# A minibinder interface on a *Syntrophus* GNAT acetyltransferase

The target is a GNAT family acetyltransferase from *Syntrophus*, or possibly one domain of it: MPEFWNSSMSSENGRSNSFLLEPMTPDDLEDVLAIETAAFPSPWSRNLFLEEFSSSVARNLTIRISSRGRSILVGYAVFRIAADEVDIQRIAVKPEFRRRSAATFLIKALLQKAGKEGCTQAFLEVRPSNEAAIRLYEKLGFVVKGIRKSYYVEQGEDALVMGRDIPAGSGSSEL

The starting design is a minibinder of 74 residues: MKRGGRKHFEDEEEAKRFIELASERYGIPADVFYDEIVKDNVNHYFVFFENPEYDEKIYEAFKEFKKELKKEKR

Folding the sequences together gives this model.
């Protein structure tokens, strides 16, 4: 139903649940690592996440819900912005929130922030076997741009490089 | 999984110019970067890097390179 597309961006009926986007902080890392371990066959370490906090180009977001007066972390994104490109490093959402548009909200917020910072293109890498993630990215306007051969050595799997344009954020050069 | 990055260029010549700038002005060894073939014969060049020691310099070099490209295309 076309009209339900927009309502899927909302929380469940009968609750005042809405997604809240906050910068990631080191205090979030216990919750982030729990999601990371559940989401990826080769999870990032705590140290890898800590290194992102010292990076001048890193932007880190959490997505949260309000439930019974509490803010609950349900997902996160790690991405880097330099010049006109955003490079998406990591995206994950708790399993129980994947069918509630949390990942869509998170990716849209990431792209909006990148556009405000002058980005015109976004790129990510994804396993070809991760069909659910690929379908989500395609719905969000990403297309395959390249292949990294044998990138995931332990699994013997290539990586798909996917990308999309970021409209409205092109802020033409004033020459 | 290794932490790394990627940068996009229009063609091989542009990517080589970036790597030369990174080496000459920022002291980044060329073997920090990997060239990758874009699928089929599409004109999308990516340069990858996975040595975190150089990340900040790489991003500074990239910002400078894009600035110079913008001036050239005036």
């Amino acid at each position: 139903m076309p009209e339900f597309w927009n309502s899927s961006m909302s929380s469940e009926n009968g609750r005042s649940n809405s997604f809240l986007l906050e910068p990631m902080t080191p205090d979030d890392l216990e919750d982030v690592l729990a999601i990371e371990t559940a989401a990826f066959p080769s999870p990032w370490s705590r140290n890898l996440f800590l290194e992102e906090f010292s990076s001048s180009v890193a932007r880190n977001l959490t997505i949260r819900i309000s439930s019974r007066g509490r803010s609950i972390l349900v997902g996160y994104a790690v991405f880097r912005i330099a010049a006109d490109e955003v490079d998406i490093q990591r995206i994950a959402v708790k399993p129980e929130f994947r069918r509630r548009s949390a990942a869509t909200f998170l990716i849209k917020a990431l792209l909006q922030k990148a556009g405000k910072e002058g980005c015109t293109q976004a790129f990510l890498e994804v396993r070809p076997s991760n069909e659910a993630a690929i379908r989500l990215y395609e719905k969000l306007g990403f297309v395959v741009k390249g292949i990294r051969k044998s990138y995931y050595v332990e699994q013997g799997e290539d990586a798909l490089v996917m990308g999309r344009d970021i409209p409205a954020g092109s802020g033409s050069s004033e020459l | 999984m290794k932490r790394g990055g990627r940068k996009h260029f229009e063609d091989e010549e542009e990517a080589k110019r970036f790597i030369e700038l990174a080496s000459e002005r920022y002291g980044i060894p060329a073997d920090v970067f990997y060239d990758e073939i874009v699928k089929d014969n599409v004109n999308h060049y990516f340069v990858f890097f996975e040595n975190p020691e150089y990340d900040e310099k790489i991003y500074e070099a990239f910002k400078e390179f894009k600035k110079e490209l913008k001036k050239e295309k005036r």

The site lies mainly across the target's strands, where hydrophobic Phe123 and Val161 sit among charged Arg80, Glu85, Asp87, Glu125, Lys145 and Arg148. It extends to a turn around Ala82 and Ala83, a loop bearing Tyr151 and Tyr152, and a helix bearing Leu48, Glu51 and Glu52. The binder meets this surface with its N-terminal loop, its sheet and its second helix.

All structures and outcomes here come from computational prediction, and no affinity has been measured. Mutations are always in the binder, and each variant is compared with the baseline, the best design up to that point.

## The central strands

Once p.Arg6Phe, p.Glu10Lys and p.Lys39Leu are made, the predicted interaction is about as strong as before, and the starting design remains the baseline. Binder Arg6 forms salt bridges with target Asp87 and Glu125 and lies against Phe123. Phenylalanine gives up the charge pairs but rests on target Phe123, Glu125 and Val161, while binder Lys7 takes up Asp87. Nonpolar contact plausibly offsets the lost polar bonds. Binder positions 10 and 39 make no lasting contact.

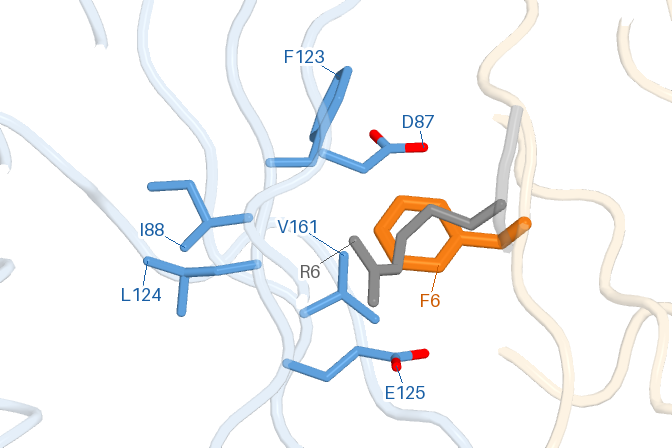
The p.Arg6Phe mutation beside target Asp87, Phe123, Glu125 and Val161, with the old side chain gray, the new one orange and target residues blue. These views use one predicted model apiece and draw its polar contacts as dashes; only those that persist from model to model count as bonds in the text.

The modeled complex suggests that p.Arg6Asp, p.Lys7Met and p.Phe46His together greatly loosen binding. Binder Asp6 places a negative charge near target Glu125, and Met7 cannot keep the salt bridge to Glu85. Binder Phe46 covers target Phe123, Lys145 and Val161, whereas the more polar histidine only grazes Val161. Repulsion and lost packing may both contribute.

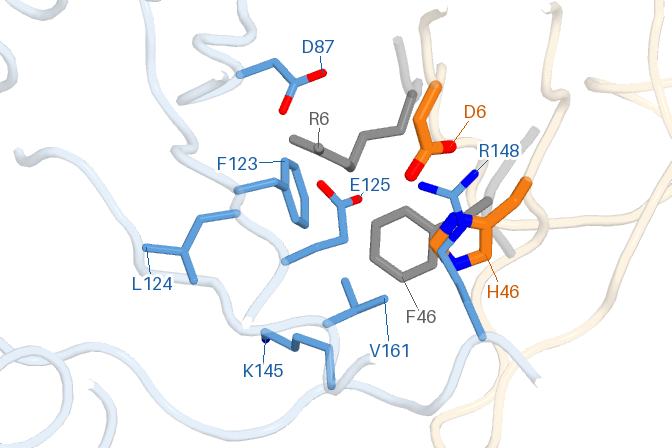
The p.Arg6Asp and p.Phe46His mutations with target Asp87, Phe123, Glu125, Lys145 and Val161.

The variant with p.Phe46Met, p.Asp55Lys and p.Lys66Arg shows a loss in predicted affinity. Binder Met46 still reaches target Phe123 and Val161 but leaves Lys145. Binder Lys55 pairs with target Glu52, yet sets a positive charge beside Arg80, the former partner of the aspartate. Binder Arg66 keeps target Ala83 and Asp84 and adds a salt bridge to Glu85, evidently without making up the difference.

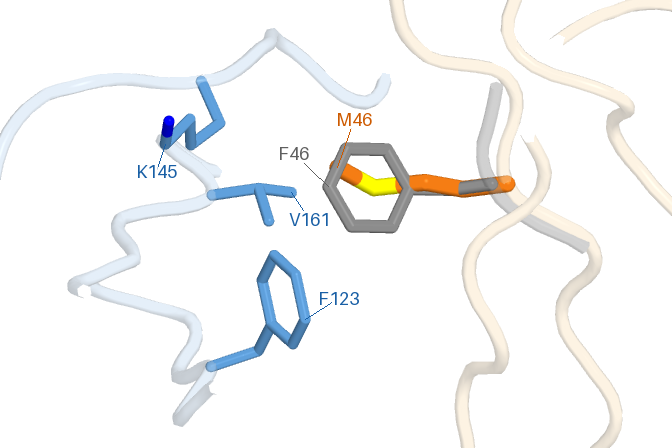
The p.Phe46Met mutation with target Phe123, Lys145 and Val161.

## The N-terminal loop

With p.Arg3His, p.Glu36Arg and p.Lys66Leu in place, the predicted interaction is severely undermined. Binder Arg3 lies on target Leu48 and pairs with Glu51 and Glu52; histidine moves to Tyr151 as the pose shifts, and binder Lys2 settles on target Trp44 and Leu48. Binder Leu66 loses the salt bridge to target Asp84, and Arg36 finds no stable partner. The loss cannot be assigned to any one of these changes.

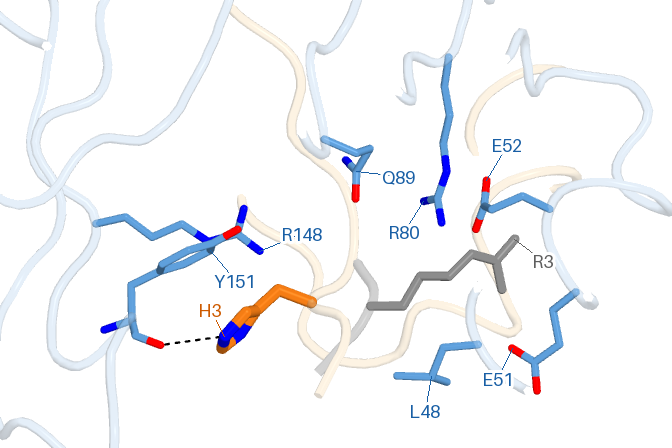
The p.Arg3His mutation with target Leu48, Glu51, Glu52 and Tyr151.

In the model, p.Arg3Tyr, p.Glu36Gln and p.Lys70Ser leave binding essentially unchanged, and the baseline stands. The pose again shifts, with binder Tyr3 lying against target Tyr151 and Tyr152 and binder Lys2 taking over target Leu48 and Glu52. Binder Gln36 and Ser70 stay clear of the target. The salt bridges of Arg3 thus seem dispensable, perhaps because its neighbor can stand in.

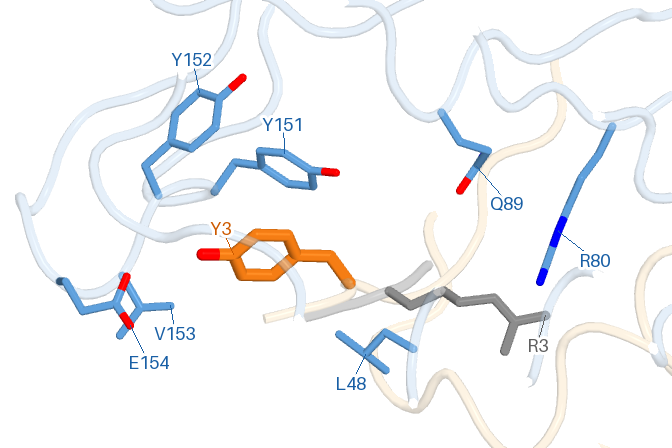
The p.Arg3Tyr mutation with target Leu48, Tyr151 and Tyr152.

## The face of the sheet

Combining p.Arg6His, p.Phe48Asp and p.Glu56His brings a large loss in predicted affinity. Binder His6 only hydrogen bonds to target Glu125, leaving Phe123. Binder Phe48 lies over target Arg148 and Val161, and aspartate trades that cover for a salt bridge to Arg148. Binder His56 contacts target Glu52 and Ser55 but drops the glutamate's bonds to Ser56, and the pose moves. The new polar bonds appear to be poor substitutes for the lost packing.

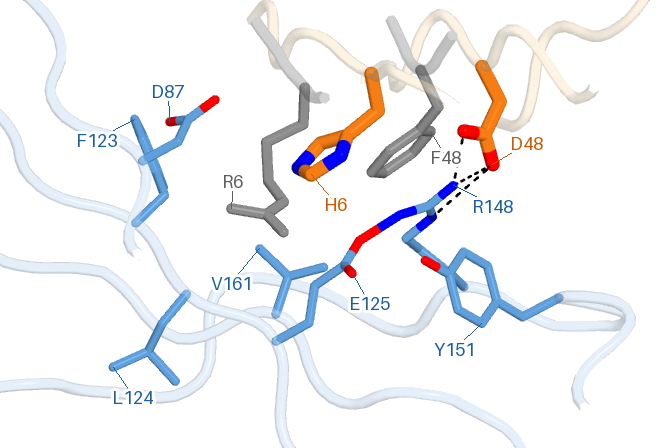
The p.Arg6His and p.Phe48Asp mutations with target Phe123, Glu125, Arg148 and Val161.

Once p.Lys7Thr, p.Phe48Tyr and p.Arg74Lys are introduced, the computed interaction is weakened. Binder Thr7, short and uncharged, loses the salt bridge to target Glu85. Binder Tyr48 stays on target Arg148 but leaves Val161, possibly because its hydroxyl displaces the ring. Binder position 74 is away from the interface, so the other mutations are the likelier causes.

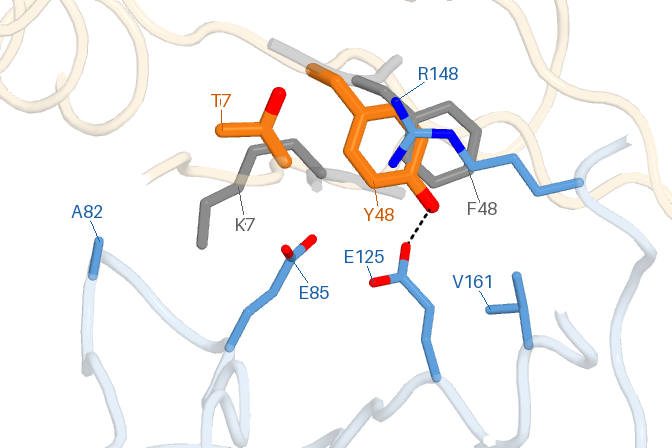
The p.Phe48Tyr and p.Lys7Thr mutations with target Glu85, Arg148 and Val161.

The modeled complex indicates that p.Arg6Phe, p.Val38Ser and p.Tyr59Phe make little difference to binding, and they are not retained. Binder Phe6 again covers target Phe123, Glu125 and Val161, and Ser38 only skims the surface. Binder Phe59 loses the tyrosine's hydrogen bond to target Arg80 but still rests on Val57, Arg80 and Ala82, which suggests that the ring matters more than the hydroxyl. In the shifted pose, binder Arg3 leaves the target helix for Tyr151.

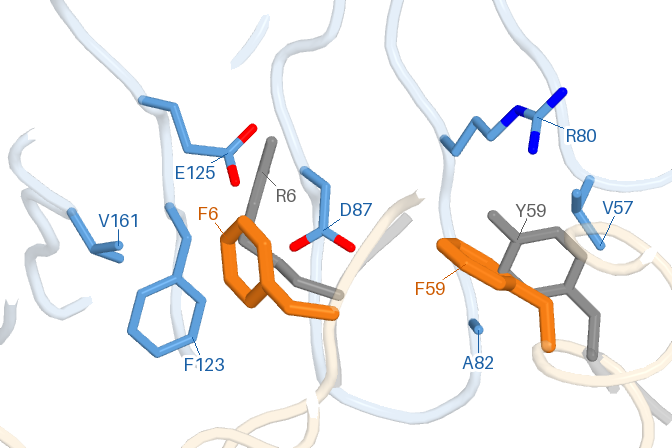
The p.Arg6Phe and p.Tyr59Phe mutations with target Val57, Arg80, Ala82, Phe123, Glu125 and Val161.

## The sheet edge and the loops

The variant carrying p.Gly5Ala, p.Ile37Ser and p.Lys39Leu shows a gain in predicted affinity and becomes the baseline. Binder Leu39 now lies against target Val144, a nonpolar pairing, while Ala5 and Ser37 only brush target Arg148 and Lys145, respectively. The backbone of binder Gly4 switches its hydrogen bond from target Gln89 to Arg148, and binder Lys7 gains target Asp87. Since Leu39 made no contact in an earlier variant, its contribution probably depends on the accompanying mutations.

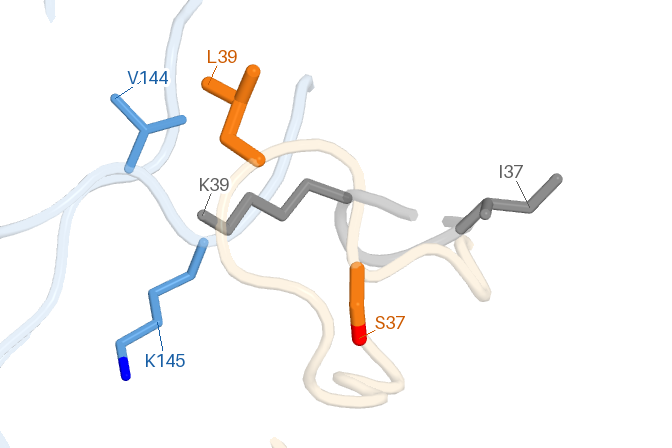
The p.Ile37Ser and p.Lys39Leu mutations with target Val144 and Lys145, the old binder superposed on the new pose.

When p.Asp55Asn, p.Lys63Ile and p.Lys67Glu are added, the predicted interaction is strengthened, and all are carried forward. Binder Asn55 gives up the salt bridge to target Arg80, which binder Glu56 takes over. Unlike the lysine tried earlier, asparagine brings no positive charge to this spot. Binder Ile63 touches target Ala82, where lysine touched Ala83 as well, and a nonpolar side chain may suit this alanine patch. Binder Glu67 has no regular partner, and the contacts explain the gain only in part.

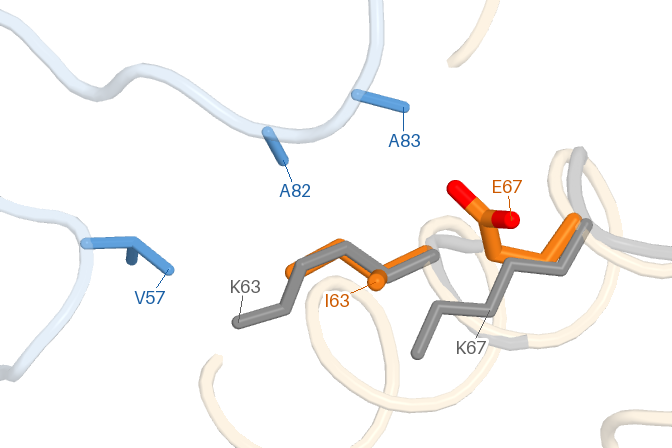
The p.Lys63Ile and p.Lys67Glu mutations with target Val57, Ala82 and Ala83.

According to the model, p.Arg3Tyr, p.Tyr34Val and p.Phe46Val loosen binding considerably. Binder Arg3 by now lies at target Tyr151; the tyrosine instead occupies Trp44 and Leu48, which binder Lys2 vacates as the pose shifts. Binder Val46 abandons target Phe123, Lys145 and Val161 for Arg148, and Val34 loses a faint contact with Ile147. Because Tyr3 was tolerated before, the missing ring at position 46 is the stronger suspect, although the background has changed.

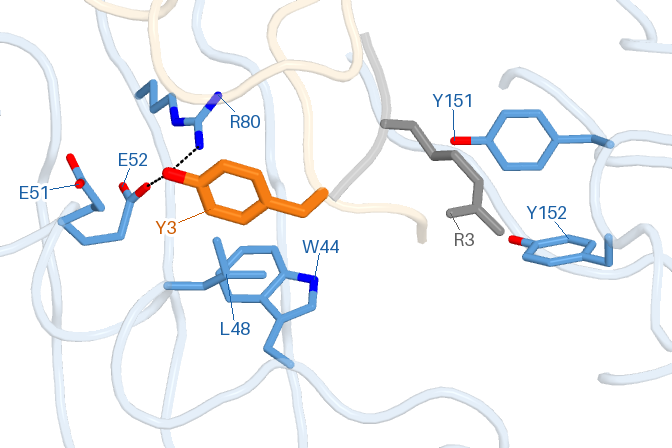
The p.Arg3Tyr mutation with target Trp44, Leu48, Glu52, Arg80 and Tyr151.

For p.Arg6Phe, p.Ile28Val and p.Glu50Lys, the prediction is a gain in affinity, and this variant becomes the baseline. In the preceding baseline, binder Arg6 pairs with target Asp87 and Glu125 but also sits near the like charge of Arg148. Phenylalanine removes that repulsion and covers target Phe123, Glu125 and Val161. Binder Lys50 lies along target Tyr152 and hydrogen bonds to it, where glutamate no longer had a partner. Binder Phe33 gains target Tyr151, while Val28 remains outside the interface. Phe6 previously appeared in neutral variants, so the gain may owe as much to Lys50 or the altered setting.

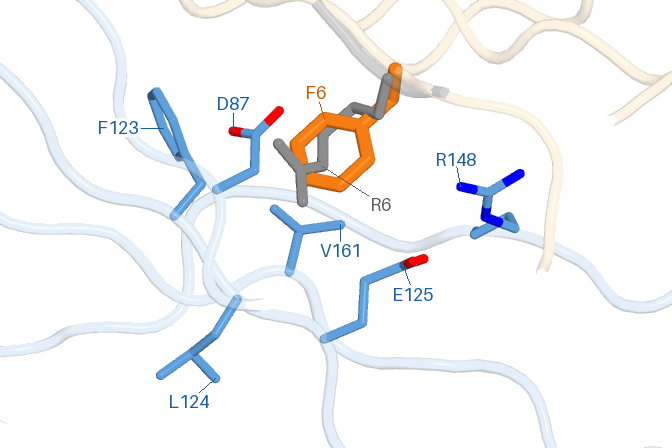
The p.Arg6Phe mutation with target Asp87, Phe123, Glu125, Arg148 and Val161.

Once p.Lys16Glu, p.Glu36Ile and p.Val42Ser are made, the modeled interaction is greatly weakened. None of these binder positions has a lasting contact beforehand, and afterward Ser42 merely grazes target Lys145. Elsewhere, binder Lys2 loses target Leu48 and Glu51, while new hydrogen bonds form along the strands. The contacts do not account for so large a loss.

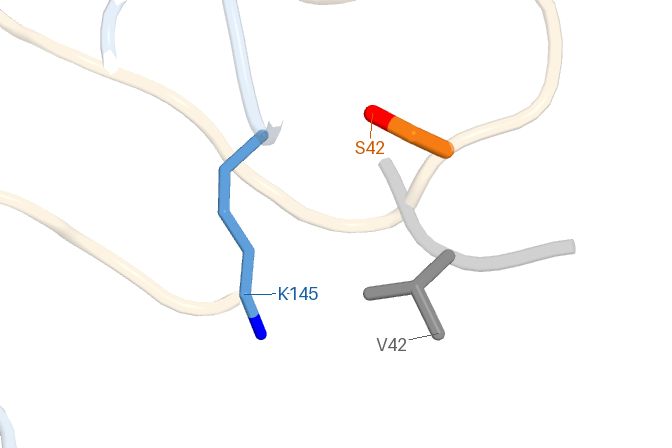
The p.Val42Ser mutation with target Lys145, the old binder superposed on the new pose.

## The aromatic contacts and the second helix

The modeled complex suggests that p.Ala5Tyr, p.Ser37Asp and p.Phe48Glu sharply loosen binding. Binder Tyr5 reaches target Asp87, but Phe6 slips off Phe123, and Asp37 loses the hydrogen bond that serine makes in the baseline to the backbone of target Lys145. Binder Glu48 pairs with target Arg148 but gives up Ile147 and Val161. As with aspartate, a salt bridge here does not seem to replace the phenyl ring.

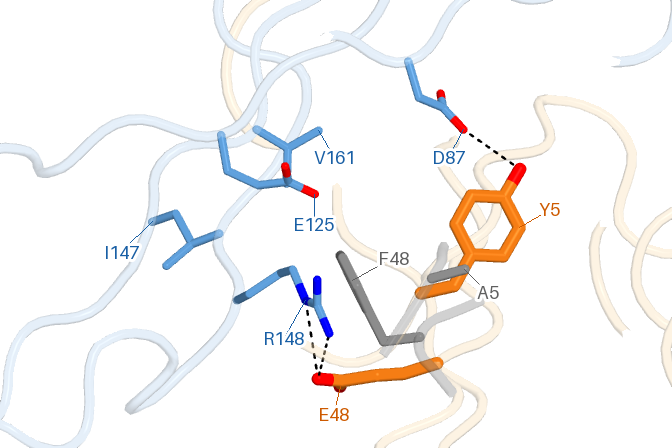
The p.Phe48Glu and p.Ala5Tyr mutations with target Asp87, Ile147, Arg148 and Val161.

The variant with p.Phe33Gly, p.Tyr59His and p.Phe62Val shows a steep fall in predicted affinity. Binder Gly33 has no side chain to offer target Tyr151. Binder His59 keeps target Val57 and Ala82 and bonds to the backbone of Ala83, but loses Arg80 and Asp87. Binder Val62 reaches only target Ala83, whereas phenylalanine spans Ala82, Ala83 and Glu85. The pose shifts, and the combined loss of aromatic surface is a plausible cause.

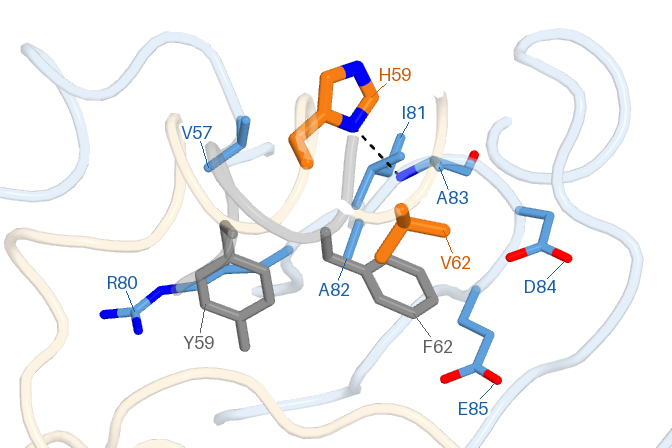
The p.Tyr59His and p.Phe62Val mutations with target Val57, Arg80, Ala82, Ala83 and Glu85.

After p.Lys2Leu, p.Phe48Trp and p.Phe62Val, the predicted interaction is much weaker. Binder Leu2 preserves the contact with target Trp44 and Leu48 but cannot pair with Glu51 and Glu52 as lysine does. Binder Trp48 keeps target Arg148 and Val161 but loses Ile147, so a larger ring apparently fits no better. Binder Val62 again falls short, scarcely reaching target Ala82 and Ala83.

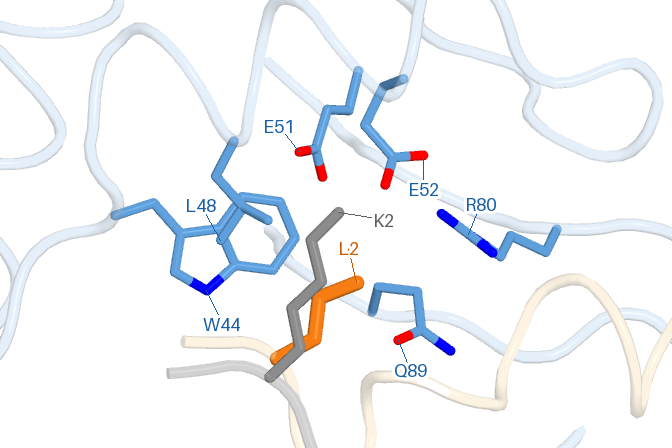
The p.Lys2Leu mutation with target Trp44, Leu48, Glu51 and Glu52.

In the computed complex, p.Lys7Arg, p.Phe49Met and p.Glu56His greatly loosen binding. Binder Arg7 retains the salt bridges to target Glu85 and Asp87, and Met49 gains a backbone hydrogen bond to Arg148, which phenylalanine only brushed. Binder His56, however, loses both target Ser55 and the salt bridge to Arg80, and binder Phe33 leaves target Tyr151. The missing glutamate is a likely cause, though it is never replaced alone.

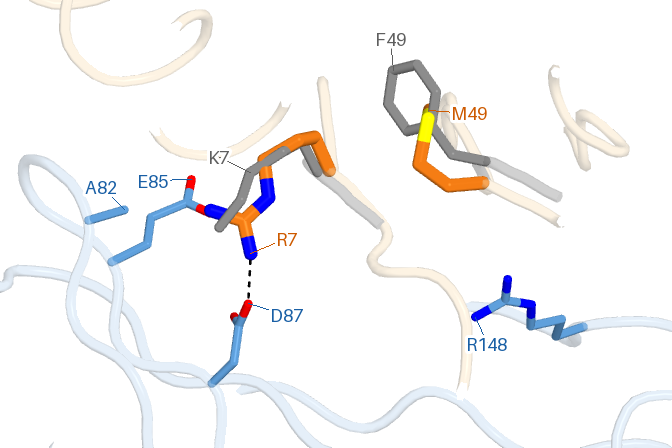
The p.Lys7Arg and p.Phe49Met mutations with target Glu85, Asp87 and Arg148.

## The interface as a whole

The best design carries p.Gly5Ala, p.Arg6Phe, p.Ile28Val, p.Ile37Ser, p.Lys39Leu, p.Glu50Lys, p.Asp55Asn, p.Lys63Ile and p.Lys67Glu. It is predicted to bind far better than the starting design, and its interface is modeled with confidence.

Its sequence is: MKRGAFKHFEDEEEAKRFIELASERYGVPADVFYDESVLDNVNHYFVFFKNPEYNEKIYEAFIEFKEELKKEKR

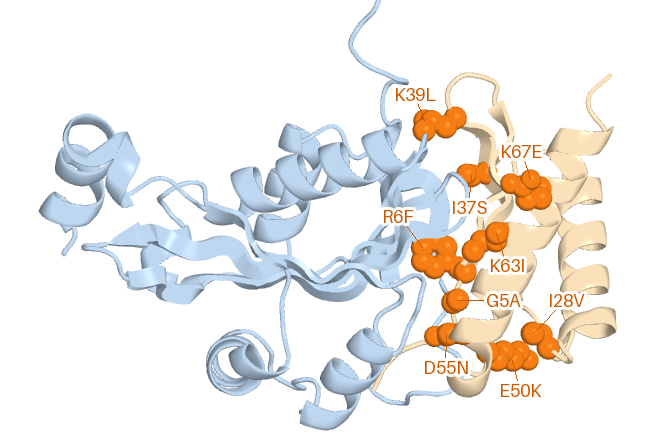
The final complex, with the target pale blue, the binder pale orange and side chains that differ from the start shown as orange spheres.

Because mutations always come in groups, preferences at single positions are inferences. The predictions favor phenylalanines at binder positions 6, 46 and 48, covering target Phe123, Val161 and their neighbors, although arginine is also serviceable at position 6. They likewise favor large aromatic rings at binder positions 59 and 62, supported by Ile63, over target Val57, Ala82 and Ala83.

Around this core, the preferred design matches charges: binder Lys2 with target Glu51 and Glu52, Lys7 with Glu85 and Asp87, Glu56 with Arg80, and Lys66 with Asp84. At the rim, binder Ser37 bonds to the backbone of target Lys145, Leu39 lies against that residue, and Phe33 and Lys50 rest on target Tyr151 and Tyr152, respectively.

The predictions disfavor replacing binder Phe46 or Phe48, whether with a charged residue or another ring, and shrinking Phe62. They also argue against aspartate or histidine at binder position 6, an uncharged residue at 7, lysine at 55 and histidine at 56. Above all, they give no support to exchanging the nonpolar cover of target Phe123 and Val161 for a salt bridge.